The binder covers a face of the small ribosomal subunit protein bS6 from a Bacteroidota bacterium, where several strands present aromatic, aliphatic and charged side chains beside a loop. It is a nanobody, numbered sequentially along its chain rather than by an antibody scheme.

Target sequence: MPRLDPVNQYEVTQIWPPDLSPEEYKTYLEEFNTFLTQNGAEIVNQEVWGLRRLAYPIAKRESGYYVYTEFRSPASFLGQLRRYLQLRSYVLRELIVKLDKHAVEFNRRRQEKLRNQTPSQV

Starting nanobody: EVQLVESGGGLVQAGDSLRLSCTASGRLGDNYLVAWFRQAPGKEREFVSVIIPKLAFIDYADSVRGRFSISADSAKNTVYLQMNSLKPEDTAVYYCAVDARGSFRGRRVEESYDHWGQGTQVTVSS

Computed backbone of the complex, before any changes:
């Protein structure tokens, strides 16, 4: 039952070639974002890091163009996402990770709450 | 499970170089981050550098950018931190840490790291 799948938060980091045109970068990003939203994913945050030196060459390139996206979706969407990325020759690398941000974010909010409560410091 | 051992610390003079090593016992899988953090006396632990091998990604704290370089040798299960042009302000215990989940978002956040080494002391005299 797809409607019963829990919605999780994920991040996906992509590396694209460093020598695309500005128009190509824009078009590919728009296509990717449209793919996500048309398939029931919600974009939570996106950061275009741009050109960065690679730790080691990929496809004989010394640099890559990094795109980072946080999204919410059911786990069942991930197969479609991997397929989408694998079919695009300009995606040199991708890494999809399920975020455990609740633990990090919960601890941060708990620490802030405790700092702001003067009489109650458990 | 995974244990990390740092080595290569020592006492040097300003302007000198040192290379730290972090060797993992056991397998880290395919999606991991290795970072260096440091803690000077009386200060909080701070991010120094990170490598994400799967993404060929490297980053540095601003205070060390241009002077330090991080690298990995997967055959030896080891990550290195080459520290050049050392300053007295670099004096600290240096820790290597691993996030086996590979979270890019958490790459600079010490709470995201599951496994830590014992630390190695670096002392830079003027």
């Amino acid at each position: 039952m797809p409607r019963l799948d829990p919605v999780n938060q994920y991040e996906v980091t992509q590396i694209w070639p460093p020598d695309l045109s500005p128009e190509e970068y824009k078009t590919y990003l728009e296509e990717f974002n449209t793919f996500l939203t048309q398939n029931g994913a919600e974009i939570v945050n996106q950061e275009v890091w741009g050109l960065r030196r690679l730790a080691y060459p990929i496809a004989k390139r010394e640099s890559g163009y990094y795109v980072y996206t946080e999204f919410r979706s059911p786990a069942s969407f991930l197969g479609q996402l991997r397929r989408y990325l694998q079919l695009r020759s300009y995606v040199l690398r991708e890494l999809i990770v399920k975020l455990d941000k609740h633990a990090v974010e919960f601890n941060r909010r708990r620490q802030e709450k405790l700092r702001n409560q003067t009489p109650s410091q458990v | 499970e995974v244990q990390l051992v740092e080595s290569g610390g020592g006492l040097v003079q300003a302007g000198d170089s040192l290379r730290l090593s972090c060797t993992a016992s056991g397998r880290l899988g395919d999606n991991y981050l290795v970072a260096w953090f440091r803690q000077a006396p009386g200060k909080e632990r701070e991010f120094v550098s990170v490598i994400i091998p799967k993404l060929a990604f490297i980053d540095y704290a601003d205070s060390v950018r241009g002077r330090f370089s991080i690298s990995a040798d997967s055959a030896k299960n080891t990550v290195y931190l080459q520290m050049n042009s050392l300053k007295p302000e670099d004096t600290a215990v240096y820790y290597c840490a691993v996030d086996a989940r590979g979270s890019f978002r958490g790459r600079r956040v010490e709470e995201s790291y599951d496994h830590w080494g014992q630390g190695t002391q670096v002392t830079v005299s003027s």

All structures and outcomes here are computed, and none has been tested in the laboratory. Each variant is compared with the parent sequence, the best design up to that point. Mutations are always in the binder, and residues of bS6 are marked as the target's.

Q: What does Ile58→Ala + Arg105→Ser, in CDR2 and CDR3 respectively, do to the starting design?

A: Predicted affinity increases, and both mutations are carried forward. Arg105 formed a salt bridge with target Glu70. Serine gives this up but keeps the backbone hydrogen bond to target Glu11, adds hydrogen bonds to the target's Glu11 and Asn107, and rests against its Tyr68. Ala58 loses contact with target Ala55. A short polar side chain may fit position 105 better, though the two effects cannot be separated.

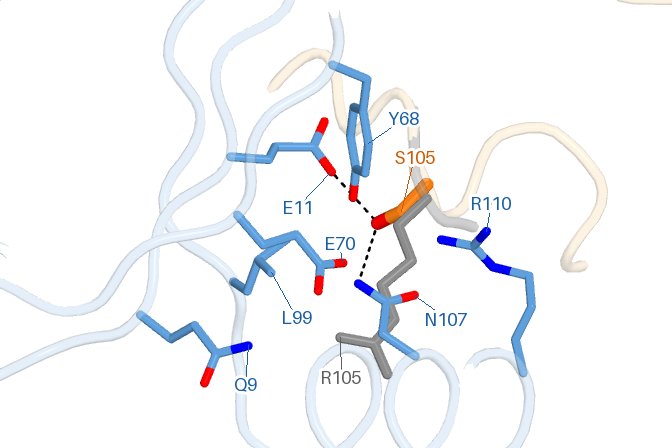
Arg105→Ser near target Glu11, Tyr68, Glu70 and Asn107, with the old side chain gray, the new one orange and target residues blue. Throughout, dashed lines are the polar contacts of just the one model drawn; the text counts only contacts that most of the models share.

Q: How does Leu55→Trp + Arg107→Lys fare?

A: Predicted affinity decreases sharply, so the parent sequence stays. Leu55 in CDR2 lay against the target's Thr13, Ile15 and Leu95, and Arg107 in CDR3 against its Trp49. The variant cannot be placed reliably on the target. Tryptophan may be too bulky, but its contacts are unknown.

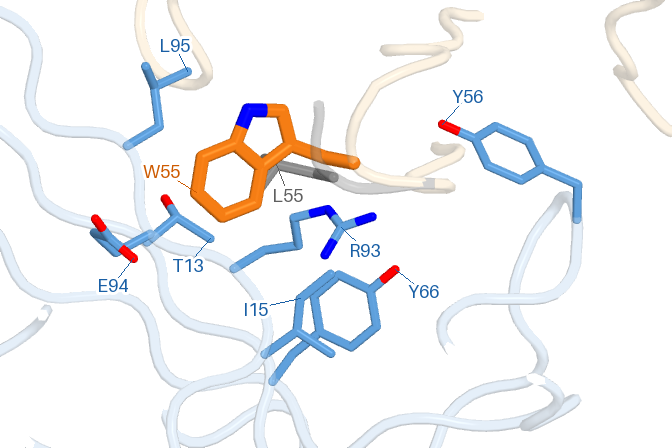
Leu55→Trp with target Thr13, Ile15, Tyr66 and Leu95.

Q: What follows from Asn31→Tyr in CDR1 + Phe57→Tyr in CDR2?

A: Predicted affinity is about the same, and neither is kept. Tyr57 retains the contacts with target Arg52 and Tyr66 and adds target Trp49. Position 31 leaves target Leu95, which binder Tyr32 now touches, while binder Ser105 loses its bonds to target Glu11. Gains and losses may cancel.

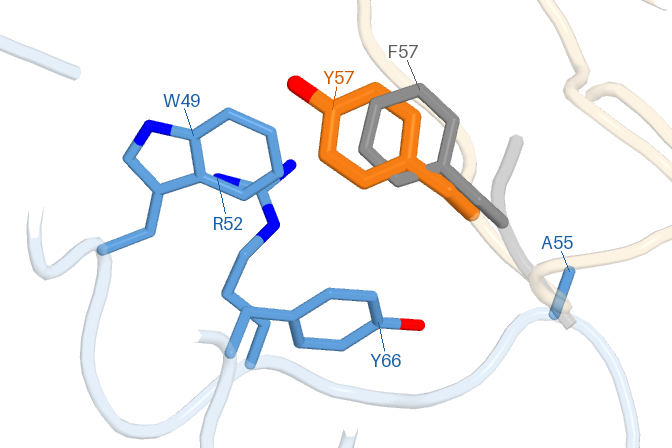
Phe57→Tyr with target Trp49, Arg52 and Tyr66.

Q: What happens with Leu55→Gly + Phe104→Leu?

A: A large decrease in predicted affinity rules this variant out. No dependable binding arrangement emerges. Glycine removes the side chain that met target Thr13, Ile15 and Leu95, and leucine replaces the CDR3 ring that met target Trp49 and Tyr68. Lost hydrophobic contact is a plausible cause.

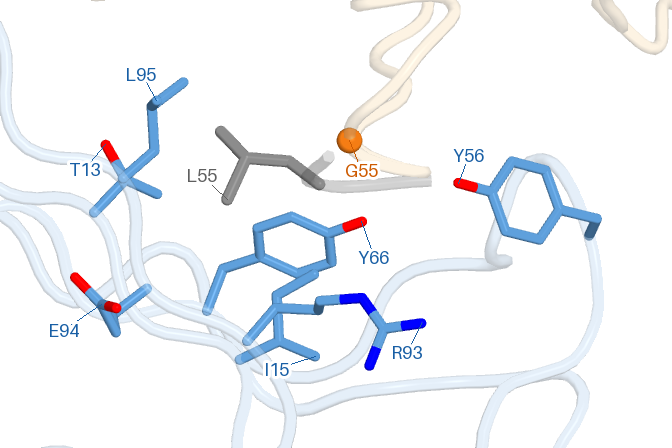
Leu55→Gly with target Thr13, Ile15 and Leu95.

Q: How does the design respond to Ala56→Asp + Phe57→His, neighbors in CDR2?

A: Predicted affinity decreases steeply, and both are discarded. Asp56 gains a salt bridge with target Arg93 but loses contact with target Leu54 and a backbone hydrogen bond to target Tyr66. His57 hydrogen-bonds to that tyrosine, yet binder residues 53 to 55 each lose a backbone bond to the target. Burying a carboxylate is costly and may disturb this closely fitted loop.

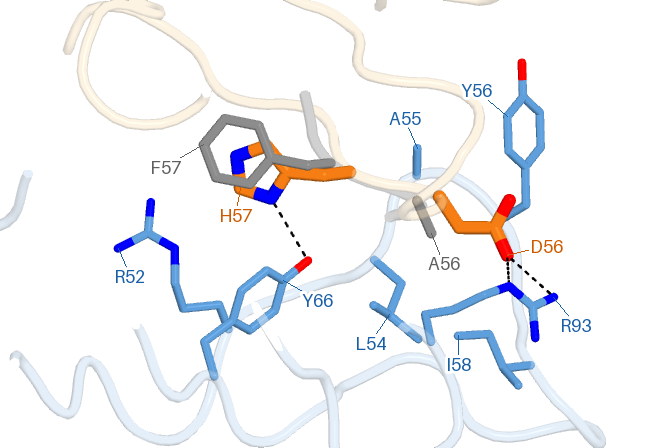
Ala56→Asp + Phe57→His with target Leu54, Tyr56, Tyr66 and Arg93.

Q: What is the effect of Leu55→Thr + Ser103→Tyr?

A: The parent sequence stands, as predicted affinity decreases greatly. Thr55 still reaches target Ile15 and Leu95 but no longer Thr13. In CDR3, Ser103 only grazed the target, whereas tyrosine meets its Val97, Leu99, Asp100 and Ala103. Those additions may not repay a smaller, more polar residue at 55.

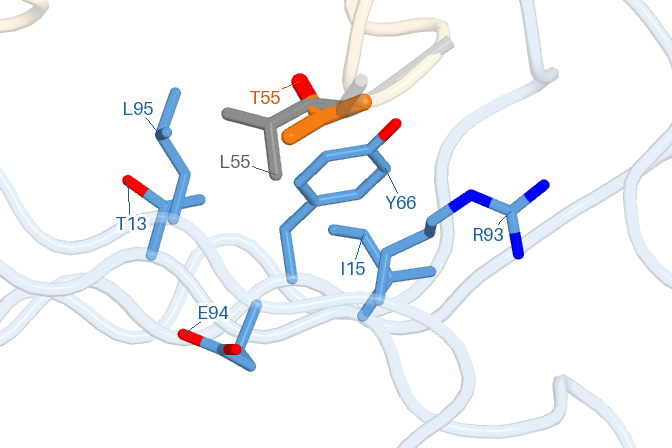
Leu55→Thr with target Thr13, Ile15 and Leu95.

Q: What comes of Pro53→Arg in CDR2 + Val109→Asn in CDR3?

A: Predicted affinity increases, making this the new parent sequence. Position 53 keeps its backbone hydrogen bond to target Tyr56, and position 109 still touches target Phe106. The contacts do not explain the gain, though removing proline could let the loop settle differently.

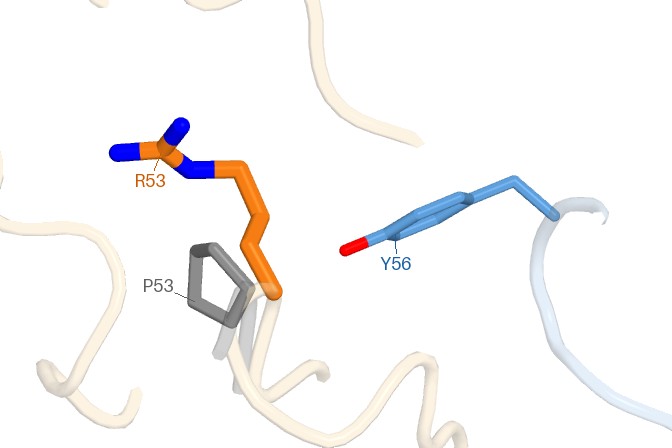
Pro53→Arg beside target Tyr56.

Q: How does Ala58→Ile + Ala100→Arg compare?

A: Predicted affinity holds roughly level, and the variant is set aside. Isoleucine restores the contact with target Ala55, which alanine only brushed. Position 100 in CDR3 has no consistent partner either way. This hints that Ser105 drove the first variant's gain, although the background differs.

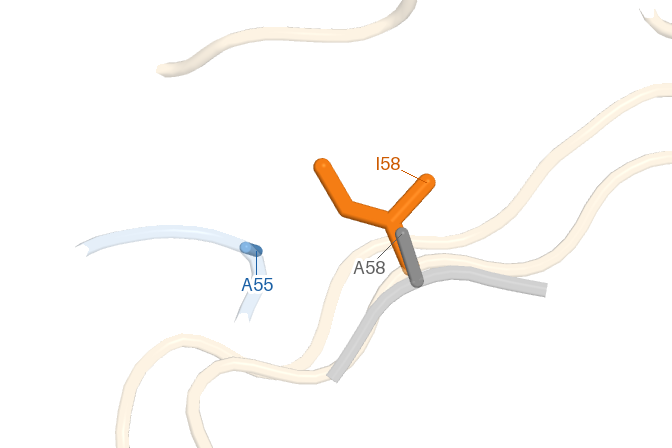
Ala58→Ile beside target Ala55.

Q: What about Leu33→Ala in CDR1 + Ile52→Leu in CDR2?

A: Predicted affinity increases, and both join the parent sequence. Neither position consistently touches the target, before or after. Elsewhere, binder Lys54 gains contact with target Arg93, binder Arg101 with target Val97, and binder Ser103 hydrogen-bonds to target Glu11, while contacts with target Arg52 and Asp100 are lost. The mutations may act indirectly by repositioning the loops.

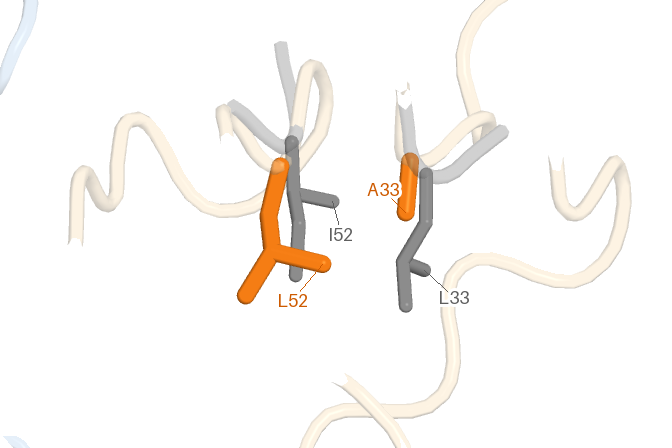
Ile52→Leu + Leu33→Ala, with no target residue near enough to draw.

Q: What does Leu55→Val + Ser105→Thr do?

A: Predicted affinity decreases markedly, so neither is retained. The shorter valine no longer reaches target Leu95. Thr105 keeps serine's side-chain hydrogen bonds but loses the backbone bond to target Glu11, and binder Ser103 also releases that glutamate. Both new residues branch next to the backbone, which may fit poorly here.

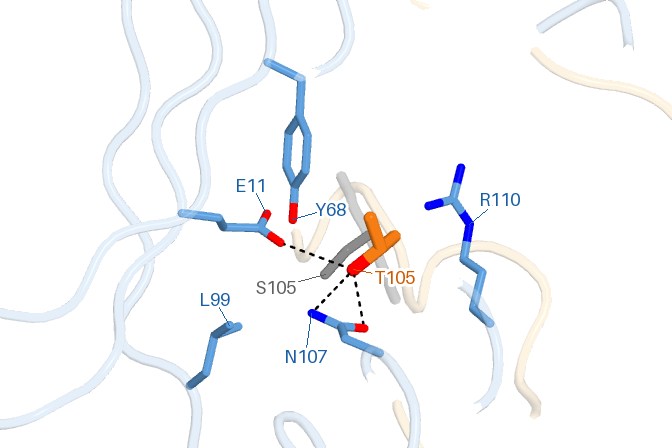
Ser105→Thr with target Glu11, Tyr68 and Asn107.

Q: How does Gly102→Phe + Phe104→Gln, both in CDR3, turn out?

A: The variant is dropped after a large decrease in predicted affinity. Gln104 stays against target Trp49 and Tyr68 but loses the contact that phenylalanine by now makes with target Thr13. A polar amide probably suits this aromatic patch less well. Phe102, like glycine, hardly meets the target, so it adds bulk for little return.

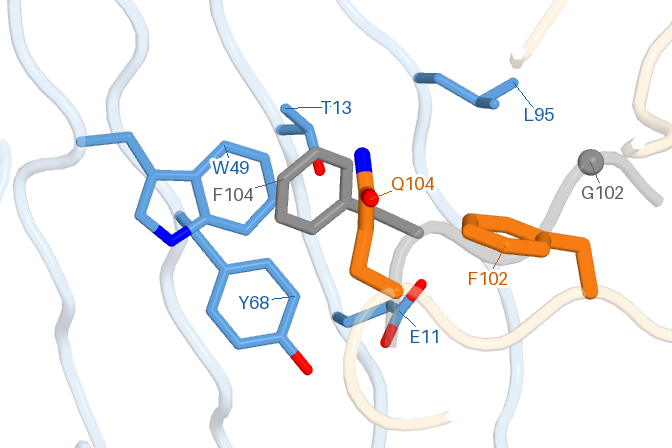
Phe104→Gln + Gly102→Phe with target Glu11, Thr13, Trp49, Tyr68 and Leu95.

Q: What results from Phe57→Asp + Arg107→Lys?

A: Predicted affinity decreases sharply, leaving the parent sequence in place. The binder shifts to a different pose. Both positions leave target Trp49 for target Phe106, with Asp57 pairing with target Arg109 and Lys107 near the like charge of target Arg110. Losing the ring that lay against target Trp49 and Tyr66 may undo the original fit, though lysine could contribute.

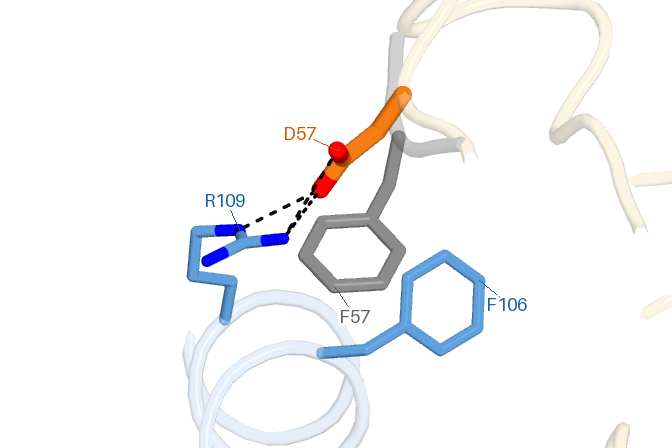
Phe57→Asp with target Phe106 and Arg109, the old binder superimposed on the new pose.

Q: Where does Lys54→Arg + Phe57→Tyr leave the design?

A: Predicted affinity is essentially unchanged, and the pair is not adopted. Arg54 keeps lysine's contacts with target Arg93 and Leu95 and adds a salt bridge to target Glu94, perhaps offset by repulsion from that nearby arginine. Tyr57 stays on target Tyr66 and trades target Trp49 for Arg52.

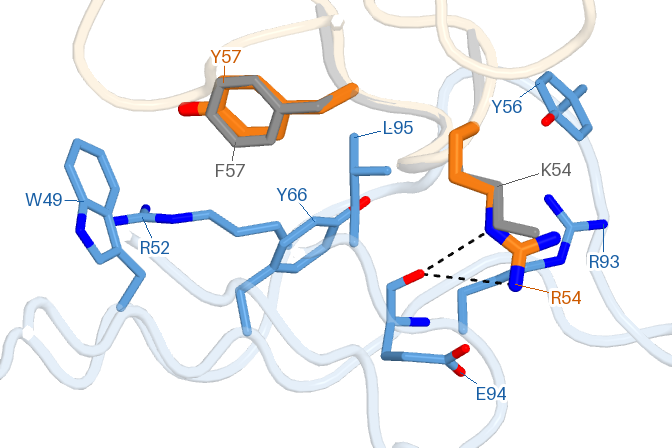
Lys54→Arg + Phe57→Tyr with target Arg52, Tyr66, Arg93 and Glu94.

Q: What is the outcome of Leu55→Ile + Ser105→Val?

A: Predicted affinity decreases, and the parent sequence is kept. Isoleucine preserves leucine's contacts and adds packing against target Tyr66, though binder Lys54 loses its hold on target Arg93. Val105 touches target Tyr68, Asn107 and Arg110 but makes none of serine's hydrogen bonds, so the missing hydroxyl is a likely contributor.

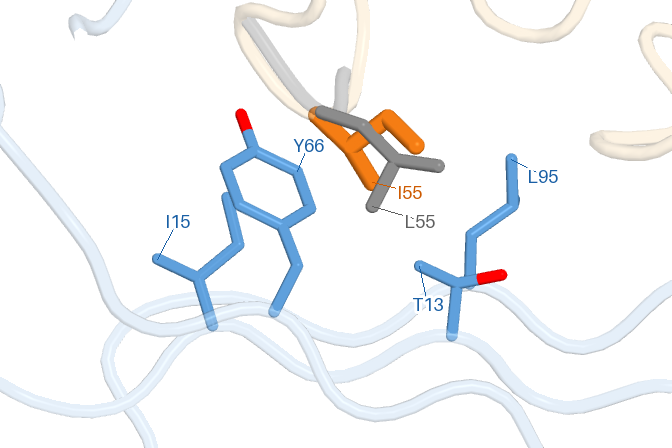
Leu55→Ile with target Thr13, Ile15, Tyr66 and Leu95.

Q: How does Ile51→Val + Gly102→Phe perform?

A: Predicted affinity decreases heavily, and both are rejected. In CDR2, Val51 only skims target Ala55, which isoleucine pressed against. Phe102 again finds little to touch, and contacts with target Trp49, Arg93 and Val97 are lost elsewhere. Glycine may allow a loop shape that phenylalanine cannot adopt.

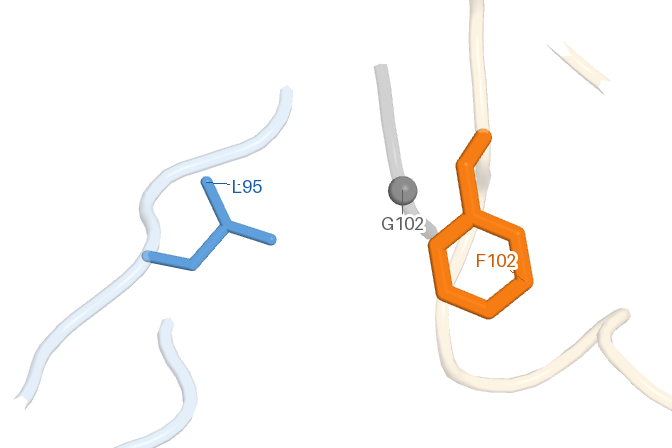
Gly102→Phe near target Leu95.

Q: What happens with Phe104→Asn + Arg107→Val?

A: Predicted affinity decreases by a wide margin, so the variant goes no further. Asn104 hydrogen-bonds to target Thr13 and still touches target Trp49 and Tyr68, but Val107 loses arginine's contact with that tryptophan, and binder Ser105 leaves target Tyr68. Smaller side chains probably cover these rings less well.

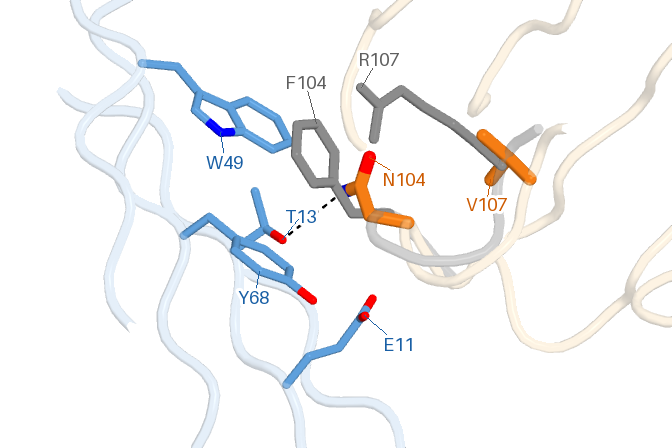
Phe104→Asn + Arg107→Val with target Glu11, Thr13, Trp49 and Tyr68.

The best design overall carries Leu33→Ala + Ile52→Leu + Pro53→Arg + Ile58→Ala + Arg105→Ser + Val109→Asn. Its predicted affinity is far above that of the start, and its interface is modelled with confidence.

Final nanobody: EVQLVESGGGLVQAGDSLRLSCTASGRLGDNYAVAWFRQAPGKEREFVSVILRKLAFADYADSVRGRFSISADSAKNTVYLQMNSLKPEDTAVYYCAVDARGSFSGRRNEESYDHWGQGTQVTVSS

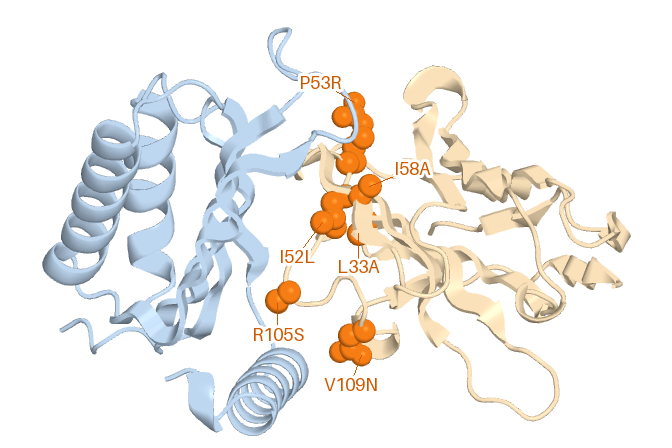
The final complex, target pale blue and binder pale orange, with side chains that differ from the start as orange spheres.

Because mutations came in pairs, each position's preference is an inference. In CDR2, the predictions favor leucine at 55 against target Thr13, Ile15 and Leu95, a small uncharged residue at 56 against the target loop around Tyr56, and phenylalanine or tyrosine at 57 beside target Tyr66. Position 54 accepts lysine or arginine. In CDR3, they favor phenylalanine at 104 and arginine at 107 against target Trp49, and serine at 105 bonding to target Glu11 and Asn107.

They disfavor replacing Leu55, placing acids at 56 or 57, adding bulk at 102, shrinking Phe104, and putting threonine or valine at 105. A new salt bridge or hydrogen bond is a poor reason to disturb these positions, since the predictions favor preserving the hydrophobic fit and backbone bonds of both loops.